Student: The target is translation elongation factor 2 (EF-2/EF-G) from Actinomycetes, possibly just one domain of it: MREAAAAAGVNLLEPIDDVTVQVPDDLVGSVMSDLAARRGRVLGTDKADEGRTVVRAEIPEVELTRYAIDLRSLSHGAGTFTRQFARYEPMPESAAARVRRSA

The starting design is a 90-residue minibinder: SRRYNFMFAVGGYQIEFLVEKDGDNVEVKPLDFESEGEISDKDAKELVKKVKKVIKKEAKKAPKELSQKDILEVWKEARKAIKKFIKKNQ

In silico complex, binder last:
Amino acid sequence: MREAAAAAGVNLLEPIDDVTVQVPDDLVGSVMSDLAARRGRVLGTDKADEGRTVVRAEIPEVELTRYAIDLRSLSHGAGTFTRQFARYEPMPESAAARVRRSA
Amino acid sequence: SRRYNFMFAVGGYQIEFLVEKDGDNVEVKPLDFESEGEISDKDAKELVKKVKKVIKKEAKKAPKELSQKDILEVWKEARKAIKKFIKKNQ
Repeated sequence: MREAAAAAGVNLLEPIDDVTVQVPDDLVGSVMSDLAARRGRVLGTDKADEGRTVVRAEIPEVELTRYAIDLRSLSHGAGTFTRQFARYEPMPESAAARVRRSA
Repeated sequence: SRRYNFMFAVGGYQIEFLVEKDGDNVEVKPLDFESEGEISDKDAKELVKKVKKVIKKEAKKAPKELSQKDILEVWKEARKAIKKFIKKNQ
């Protein structure tokens, strides 16, 4: 029983980052869809200068490993981003199981 | 201290930095550099060095952690520096 409860993954945490992405206005939808596919939670958008929009999101850090490359492709080289640690959150069971098997 | 990863994509260049800030103390470490076209090692290092200086200067203006406004100002000035470099080397 104790082992089954531990195997449920509720006792493992993963870092969540605050991410700020700036892209041309016409790419906002694509950026938001991509972030959602990375388990991201889009918090909102703000207007920036020069026909560009800032998208704010929270996203597991592991999903950002190749984000610079992926954003470059998605935005045709016009996107920029900044990320910083926000907090730890419980891992989904599938991710937690992968961590336990890594050895 | 606070750690920020900045990625800039301008004019075929993509540059990533780690910024560590503890009040007035700012360290800026280049993490990655990509270019669509060819660029000499000397020119690439010069570009990274110039952008690093701009990031450090702008990040020091914030008294504590970087606010959202501070982050946008860093982006603005870094993009300006990259564009200036591209214009000079045309």

How does it sit?

Tutor: Its first strand pairs with a target strand through backbone hydrogen bonds to target Phe81 and Arg83. Its second helix lies across the target's sheet, and its second strand meets a target helix. All structures and binding effects here are computed rather than measured.

Student: Binder Met7, in the first strand, lies against target Ala68, Leu71 and Phe81. Give me a call on Met7Leu: keep, cut, or indifferent?

Tutor: Cut; predicted binding worsens sharply, and no reliable pose emerges. Branched leucine may crowd a space that flexible methionine can adapt to.

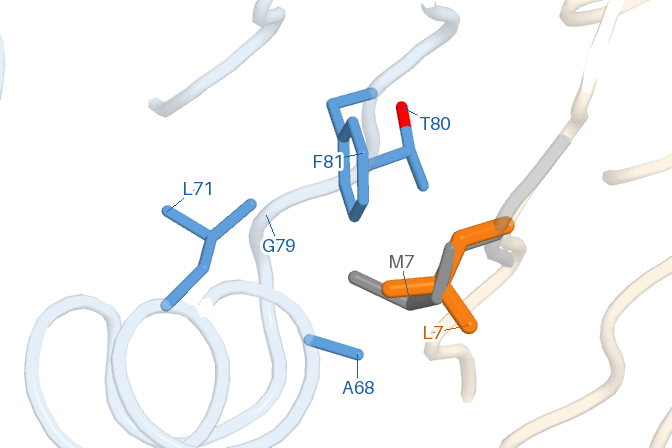
Met7Leu near target Ala68, Leu71 and Phe81, with the old side chain gray, the new one orange and target residues blue. Only one of the repeated predictions is pictured each time, with dashes for its possible hydrogen bonds; the discussion ignores those that don't recur across predictions.

Student: Ala9, on the same strand, touches target loop residue Gly77. Is Ala9Lys better, worse, or the same as the parent sequence?

Tutor: Much worse, as predicted, with no trustworthy placement. Lysine may be too long here, or repelled by nearby target Arg72.

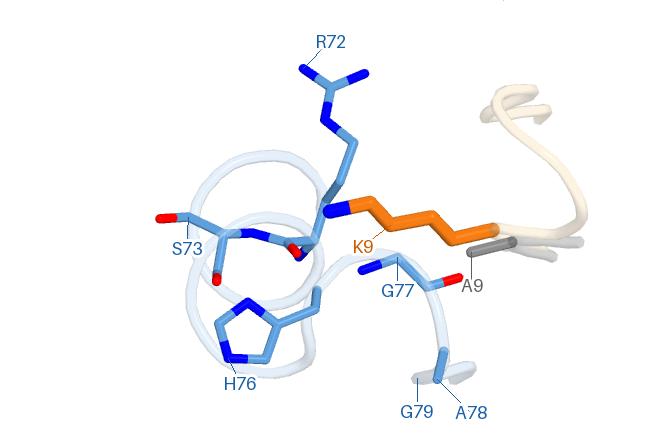
Ala9Lys laid onto the parent's pose, near target Arg72, Gly77 and Gly79.

Student: Tyr4, early in that strand, rests on target Gln84. Weaker or stronger with Tyr4Phe?

Tutor: Far weaker in the prediction, and the pose is again uncertain. Only a hydroxyl is removed, so it may matter, though the contacts don't show how.

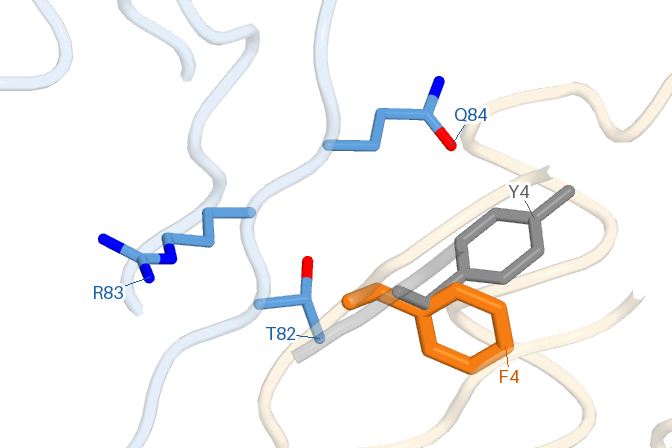
Tyr4Phe beside target Thr82, Arg83 and Gln84.

Student: Val74, in the second helix, makes no consistent target contact. Keep or cut Val74Ile?

Tutor: Keep; predicted binding improves, and this becomes the parent sequence. Isoleucine doesn't contact the target either, and binder Gln14 loses touch with target Ala68. The interface doesn't explain the gain; better packing within the binder is one possibility.

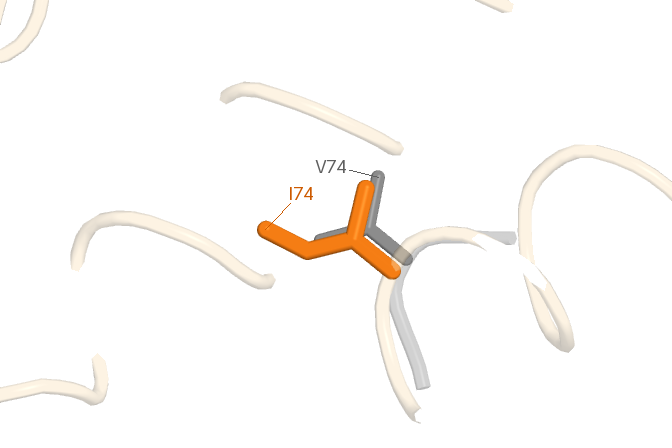
Val74Ile, with no target residue close enough to draw.

Student: Back to Tyr4 and its contact with target Gln84. How does Tyr4Thr compare with the parent sequence?

Tutor: It is predicted to be much worse. Threonine touches and hydrogen-bonds to Gln84, but binder Gln14 leaves target Arg72, and binder Trp75 loses its hydrogen bond to target Thr82. Taken with the phenylalanine design, this suggests the position needs both ring and hydroxyl.

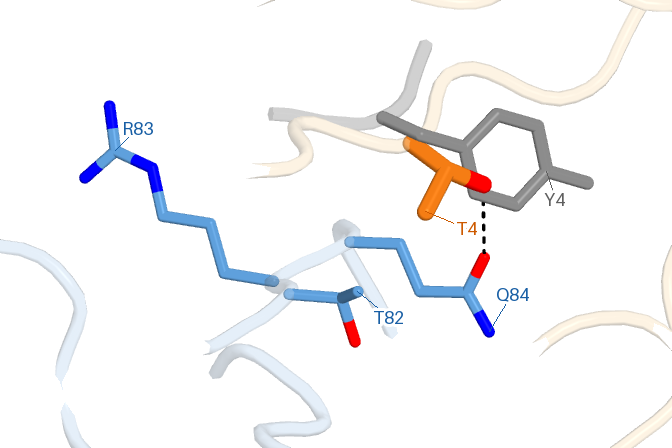
Tyr4Thr beside target Thr82, Arg83 and Gln84.

Student: Arg79, in the second helix, sits close to another positive charge, target Arg52. Weaker or stronger with Arg79Trp?

Tutor: Far weaker, by the prediction. Tryptophan lies against target Arg52 and Thr80, and binder Glu36 now touches target Arg72. These contacts don't explain the loss, but the rigid ring may suit this polar patch poorly.

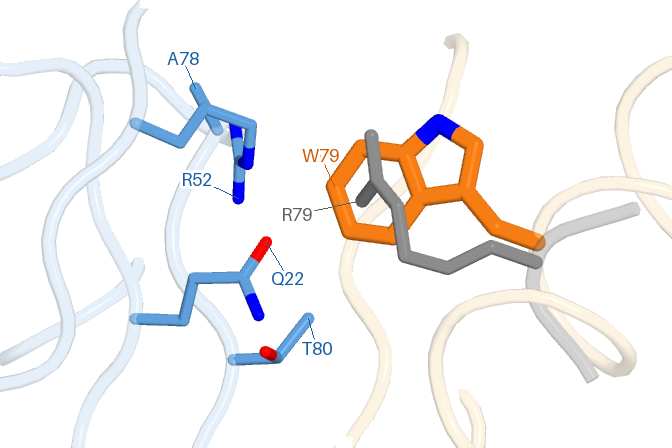
Arg79Trp near target Gln22, Arg52 and Thr80.

Student: Asn5, in the first strand, touches target Arg83 and pairs with its backbone. Your call on Asn5Arg?

Tutor: Cut; modelled binding worsens. The pairing survives, and binder Phe8 gains contact with target Thr80, but the new arginine puts a positive charge beside Arg83. Repulsion is a likely cost.

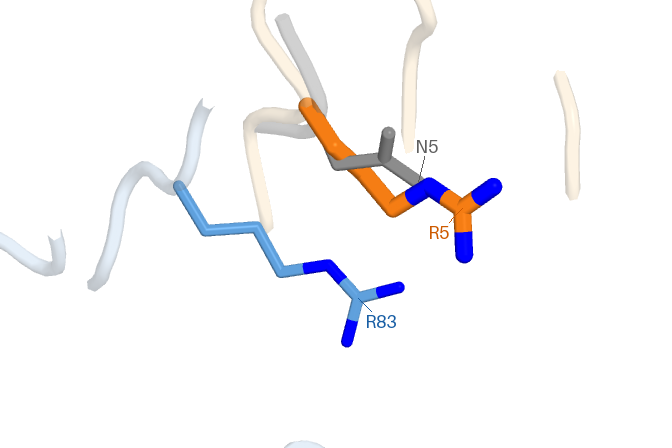
Asn5Arg beside target Arg83.

Student: Gln14, in the second strand, leans on Arg72 of the target helix. Is Gln14Asp better, worse, or the same?

Tutor: Much worse in the prediction, although aspartate forms a salt bridge with Arg72 and binder Phe8 picks up target Thr80. Perhaps the charge pair cannot repay the cost of shedding water, or aspartate unsettles the strand, as it often does.

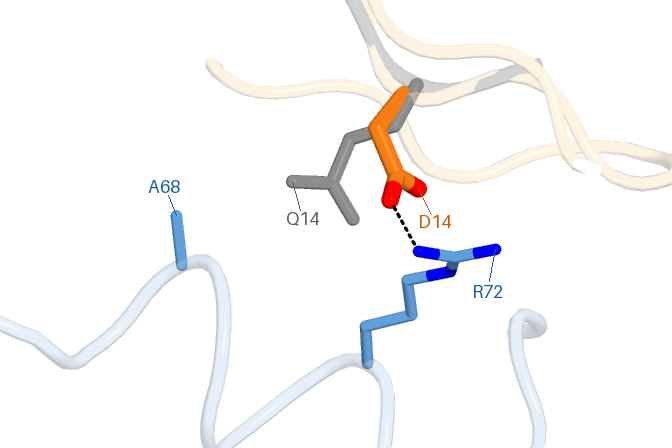
Gln14Asp near target Ala68 and Arg72.

Student: Phe6, in the first strand, covers target Thr82. Weaker or stronger with Phe6Tyr?

Tutor: Predicted weaker. Tyrosine keeps that contact, so the reason is unclear; its hydroxyl may be partly buried without a partner.

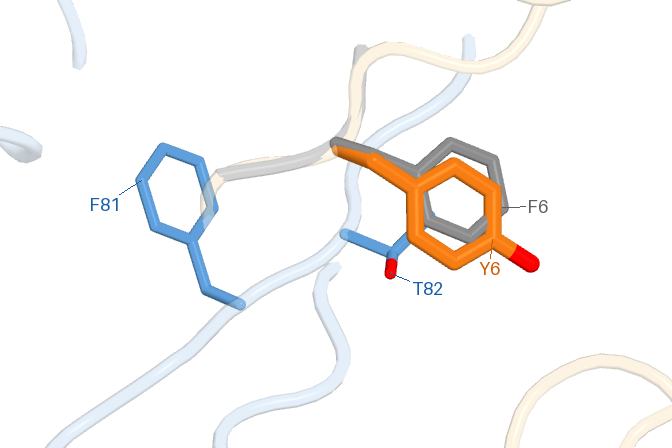
Phe6Tyr beside target Phe81 and Thr82.

Student: Trp75, in the second helix, spreads over target Thr20, Val21, Gln22, Thr80, Phe81 and Thr82, hydrogen-bonding to Thr82. Keep, cut, or indifferent on Trp75His?

Tutor: Keep; predicted binding improves greatly, giving a new parent sequence. Histidine touches target Thr80 and Phe81 and hydrogen-bonds to both Thr80 and Thr82, while binder Arg79 settles against target Arg52. A compact polar ring probably matches these threonine hydroxyls better, despite covering less surface.

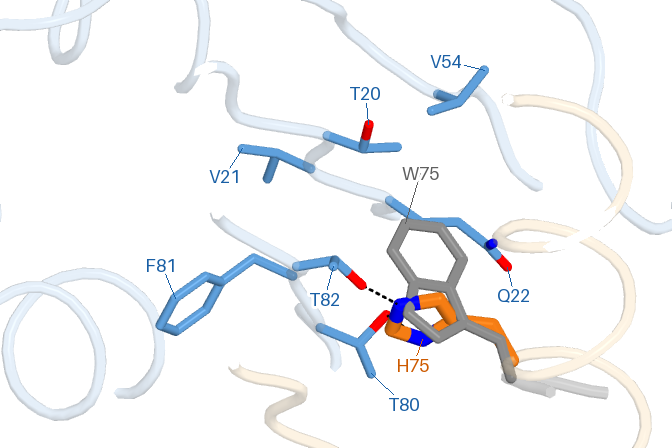
Trp75His among target Thr20, Gln22, Thr80, Phe81 and Thr82.

Student: Returning to Asn5, which pairs with target Arg83, is Asn5Val better or worse than the parent sequence?

Tutor: Predicted to be much worse. The binder adopts a different pose, with valine hydrogen-bonding to the backbone of target Leu13 and also bonding to target Tyr88. Since arginine fared poorly too, a neutral polar side chain may best support the original pairing.

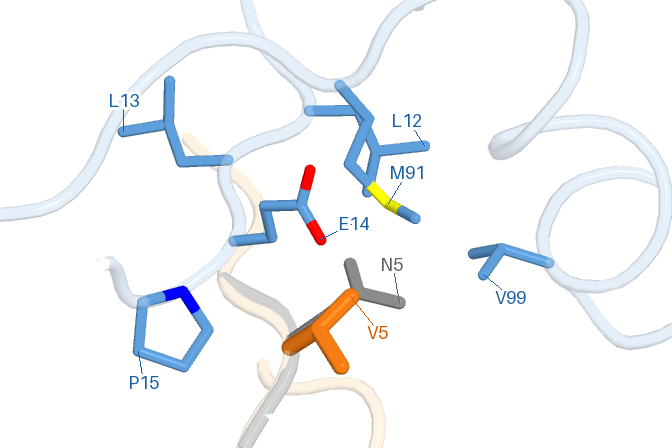
Asn5Val with the old binder laid onto the new pose, near target Leu12, Leu13 and Glu14.

Student: Lys64 is in a binder loop, without lasting target contact. Weaker or stronger with Lys64Asn?

Tutor: Neither; predicted binding is about the same, so lysine stays. Asparagine also remains clear of the target, which probably explains the indifference.

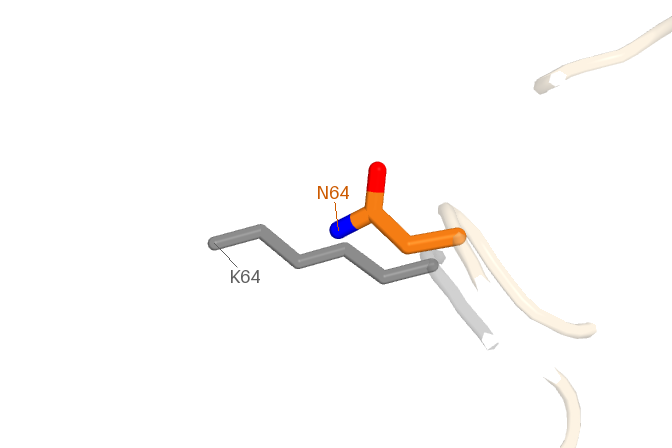
Lys64Asn, with no target residue within drawing range.

Student: Ile71, in the second helix, presses on target Thr82. What's the call on Ile71Ser?

Tutor: Cut; computed binding worsens greatly. Serine only grazes Thr82, so the substitution probably leaves a gap where isoleucine supplied nonpolar packing.

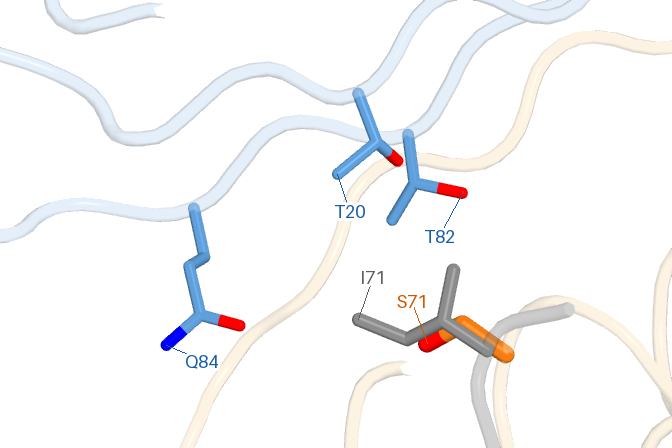
Ile71Ser near target Thr20, Thr82 and Gln84.

Student: Lys76, on that helix, touches target Asp49. Is Lys76Tyr better, worse, or the same?

Tutor: About the same in the prediction, so the parent sequence stands. Tyrosine also touches Asp49, suggesting that a positive charge isn't essential here.

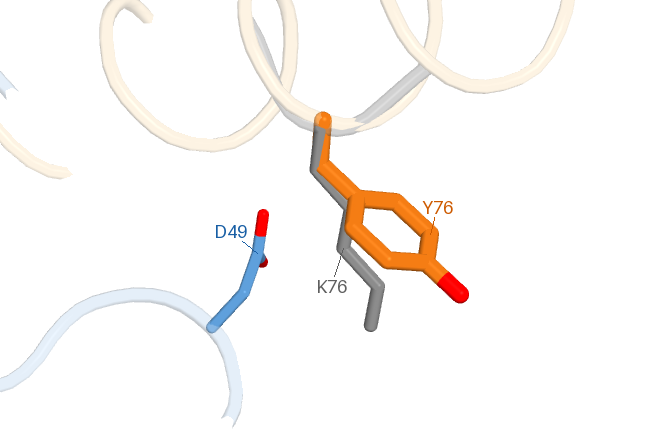
Lys76Tyr beside target Asp49.

Student: Met7 now touches target Ala68 and Phe81, and pairs with Phe81's backbone. Weaker or stronger with Met7Gly?

Tutor: Predicted stronger, and it becomes the parent sequence. Glycine gives up the side-chain packing but keeps the backbone bond. Binder Phe8 gains target Thr80, while binder Ala9 touches target Gly77 and pairs with target Gly79. Removing bulk probably lets the strands zip together further, consistent with leucine crowding this spot.

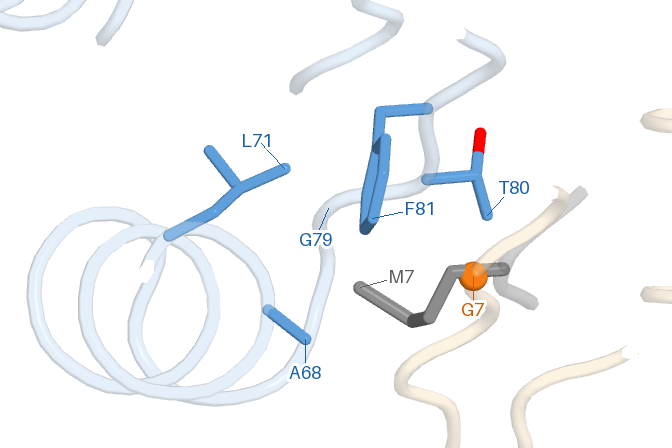
Met7Gly near target Ala68, Gly79, Thr80 and Phe81.

Student: Gln68, in the binder's second helix, hydrogen-bonds to target Thr20 and touches target Arg56. Keep, cut, or indifferent on Gln68Leu?

Tutor: Indifferent; predicted binding is essentially flat, and glutamine remains. Leucine keeps the Arg56 contact without the hydrogen bond, so that bond may add little, or nonpolar packing may compensate.

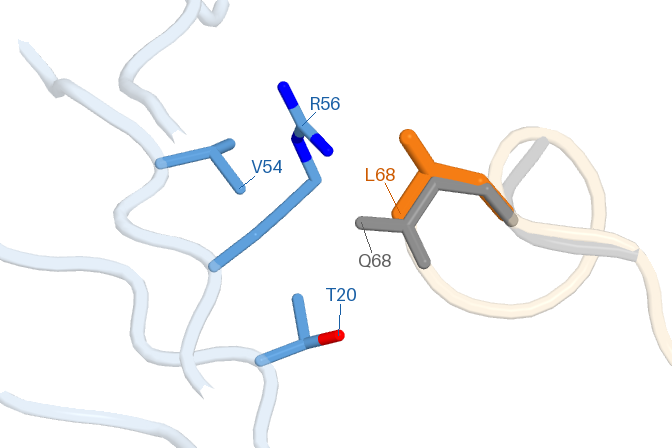
Gln68Leu near target Thr20, Val54 and Arg56.

Student: Phe8, in the first strand, rests against target Thr80. How does Phe8Tyr compare with the parent sequence?

Tutor: Worse, as modelled. The Thr80 contact holds, and binder Ala9, Gly11 and Leu72 gain contacts with target Ala78, Gly77 and Ala48, respectively. But binder Glu16 leaves target Ala68, and binder Gln68 loses target Thr20 and Arg56. The hydroxyl may shift the binder, giving up more than it gains.

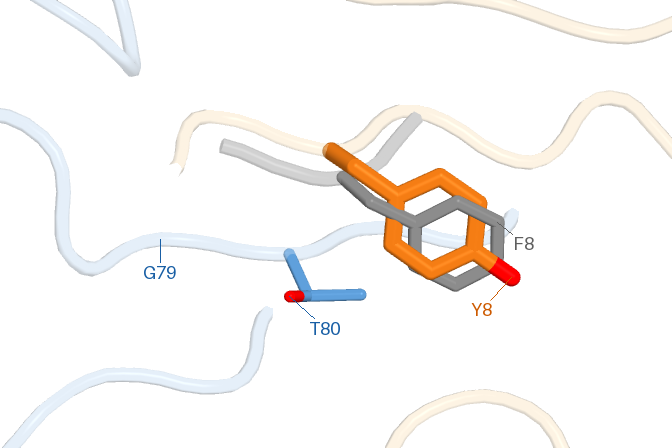
Phe8Tyr beside target Gly79 and Thr80.

Student: Which design is best overall?

Tutor: The one carrying Val74Ile, Trp75His and Met7Gly, predicted to bind far better than the start, with a confidently modelled interface: SRRYNFGFAVGGYQIEFLVEKDGDNVEVKPLDFESEGEISDKDAKELVKKVKKVIKKEAKKAPKELSQKDILEIHKEARKAIKKFIKKNQ

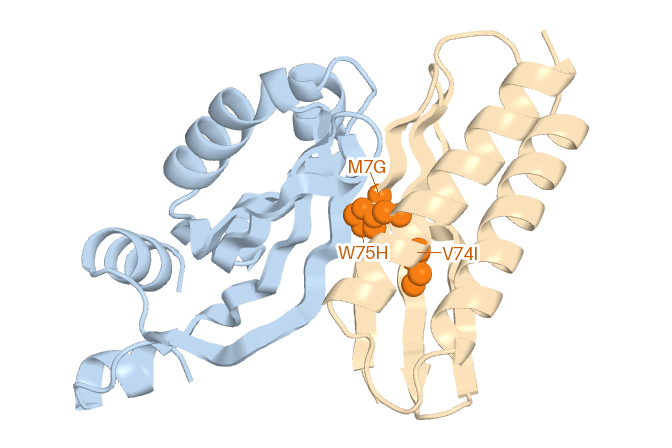
The final complex, with the target pale blue, the binder pale orange and side chains that differ from the start as orange spheres.

Student: So what does this target want from a binder?

Tutor: The predictions favor a strand paired closely with target Gly79, Phe81 and Arg83. Along that binder strand, they prefer tyrosine at 4, neutral polar asparagine at 5, phenylalanine at 6 and 8, and minimal bulk at 7 and 9, with glycine and alanine.

On the binder's helix, they favor histidine at 75 to hydrogen-bond with target Thr80 and Thr82, nonpolar isoleucine at 71 to cover target Thr20 and Thr82, and isoleucine behind the interface at 74. Binder positions 64, 68 and 76 tolerate the substitutions tried.

They disfavor leucine at 7, lysine at 9, arginine or valine at 5, extra hydroxyls at 6 and 8, and a small polar residue at 71. Gln14 and Arg79 are preferred over aspartate and tryptophan, so adding a salt bridge or removing a like-charge pair does not by itself improve predicted binding.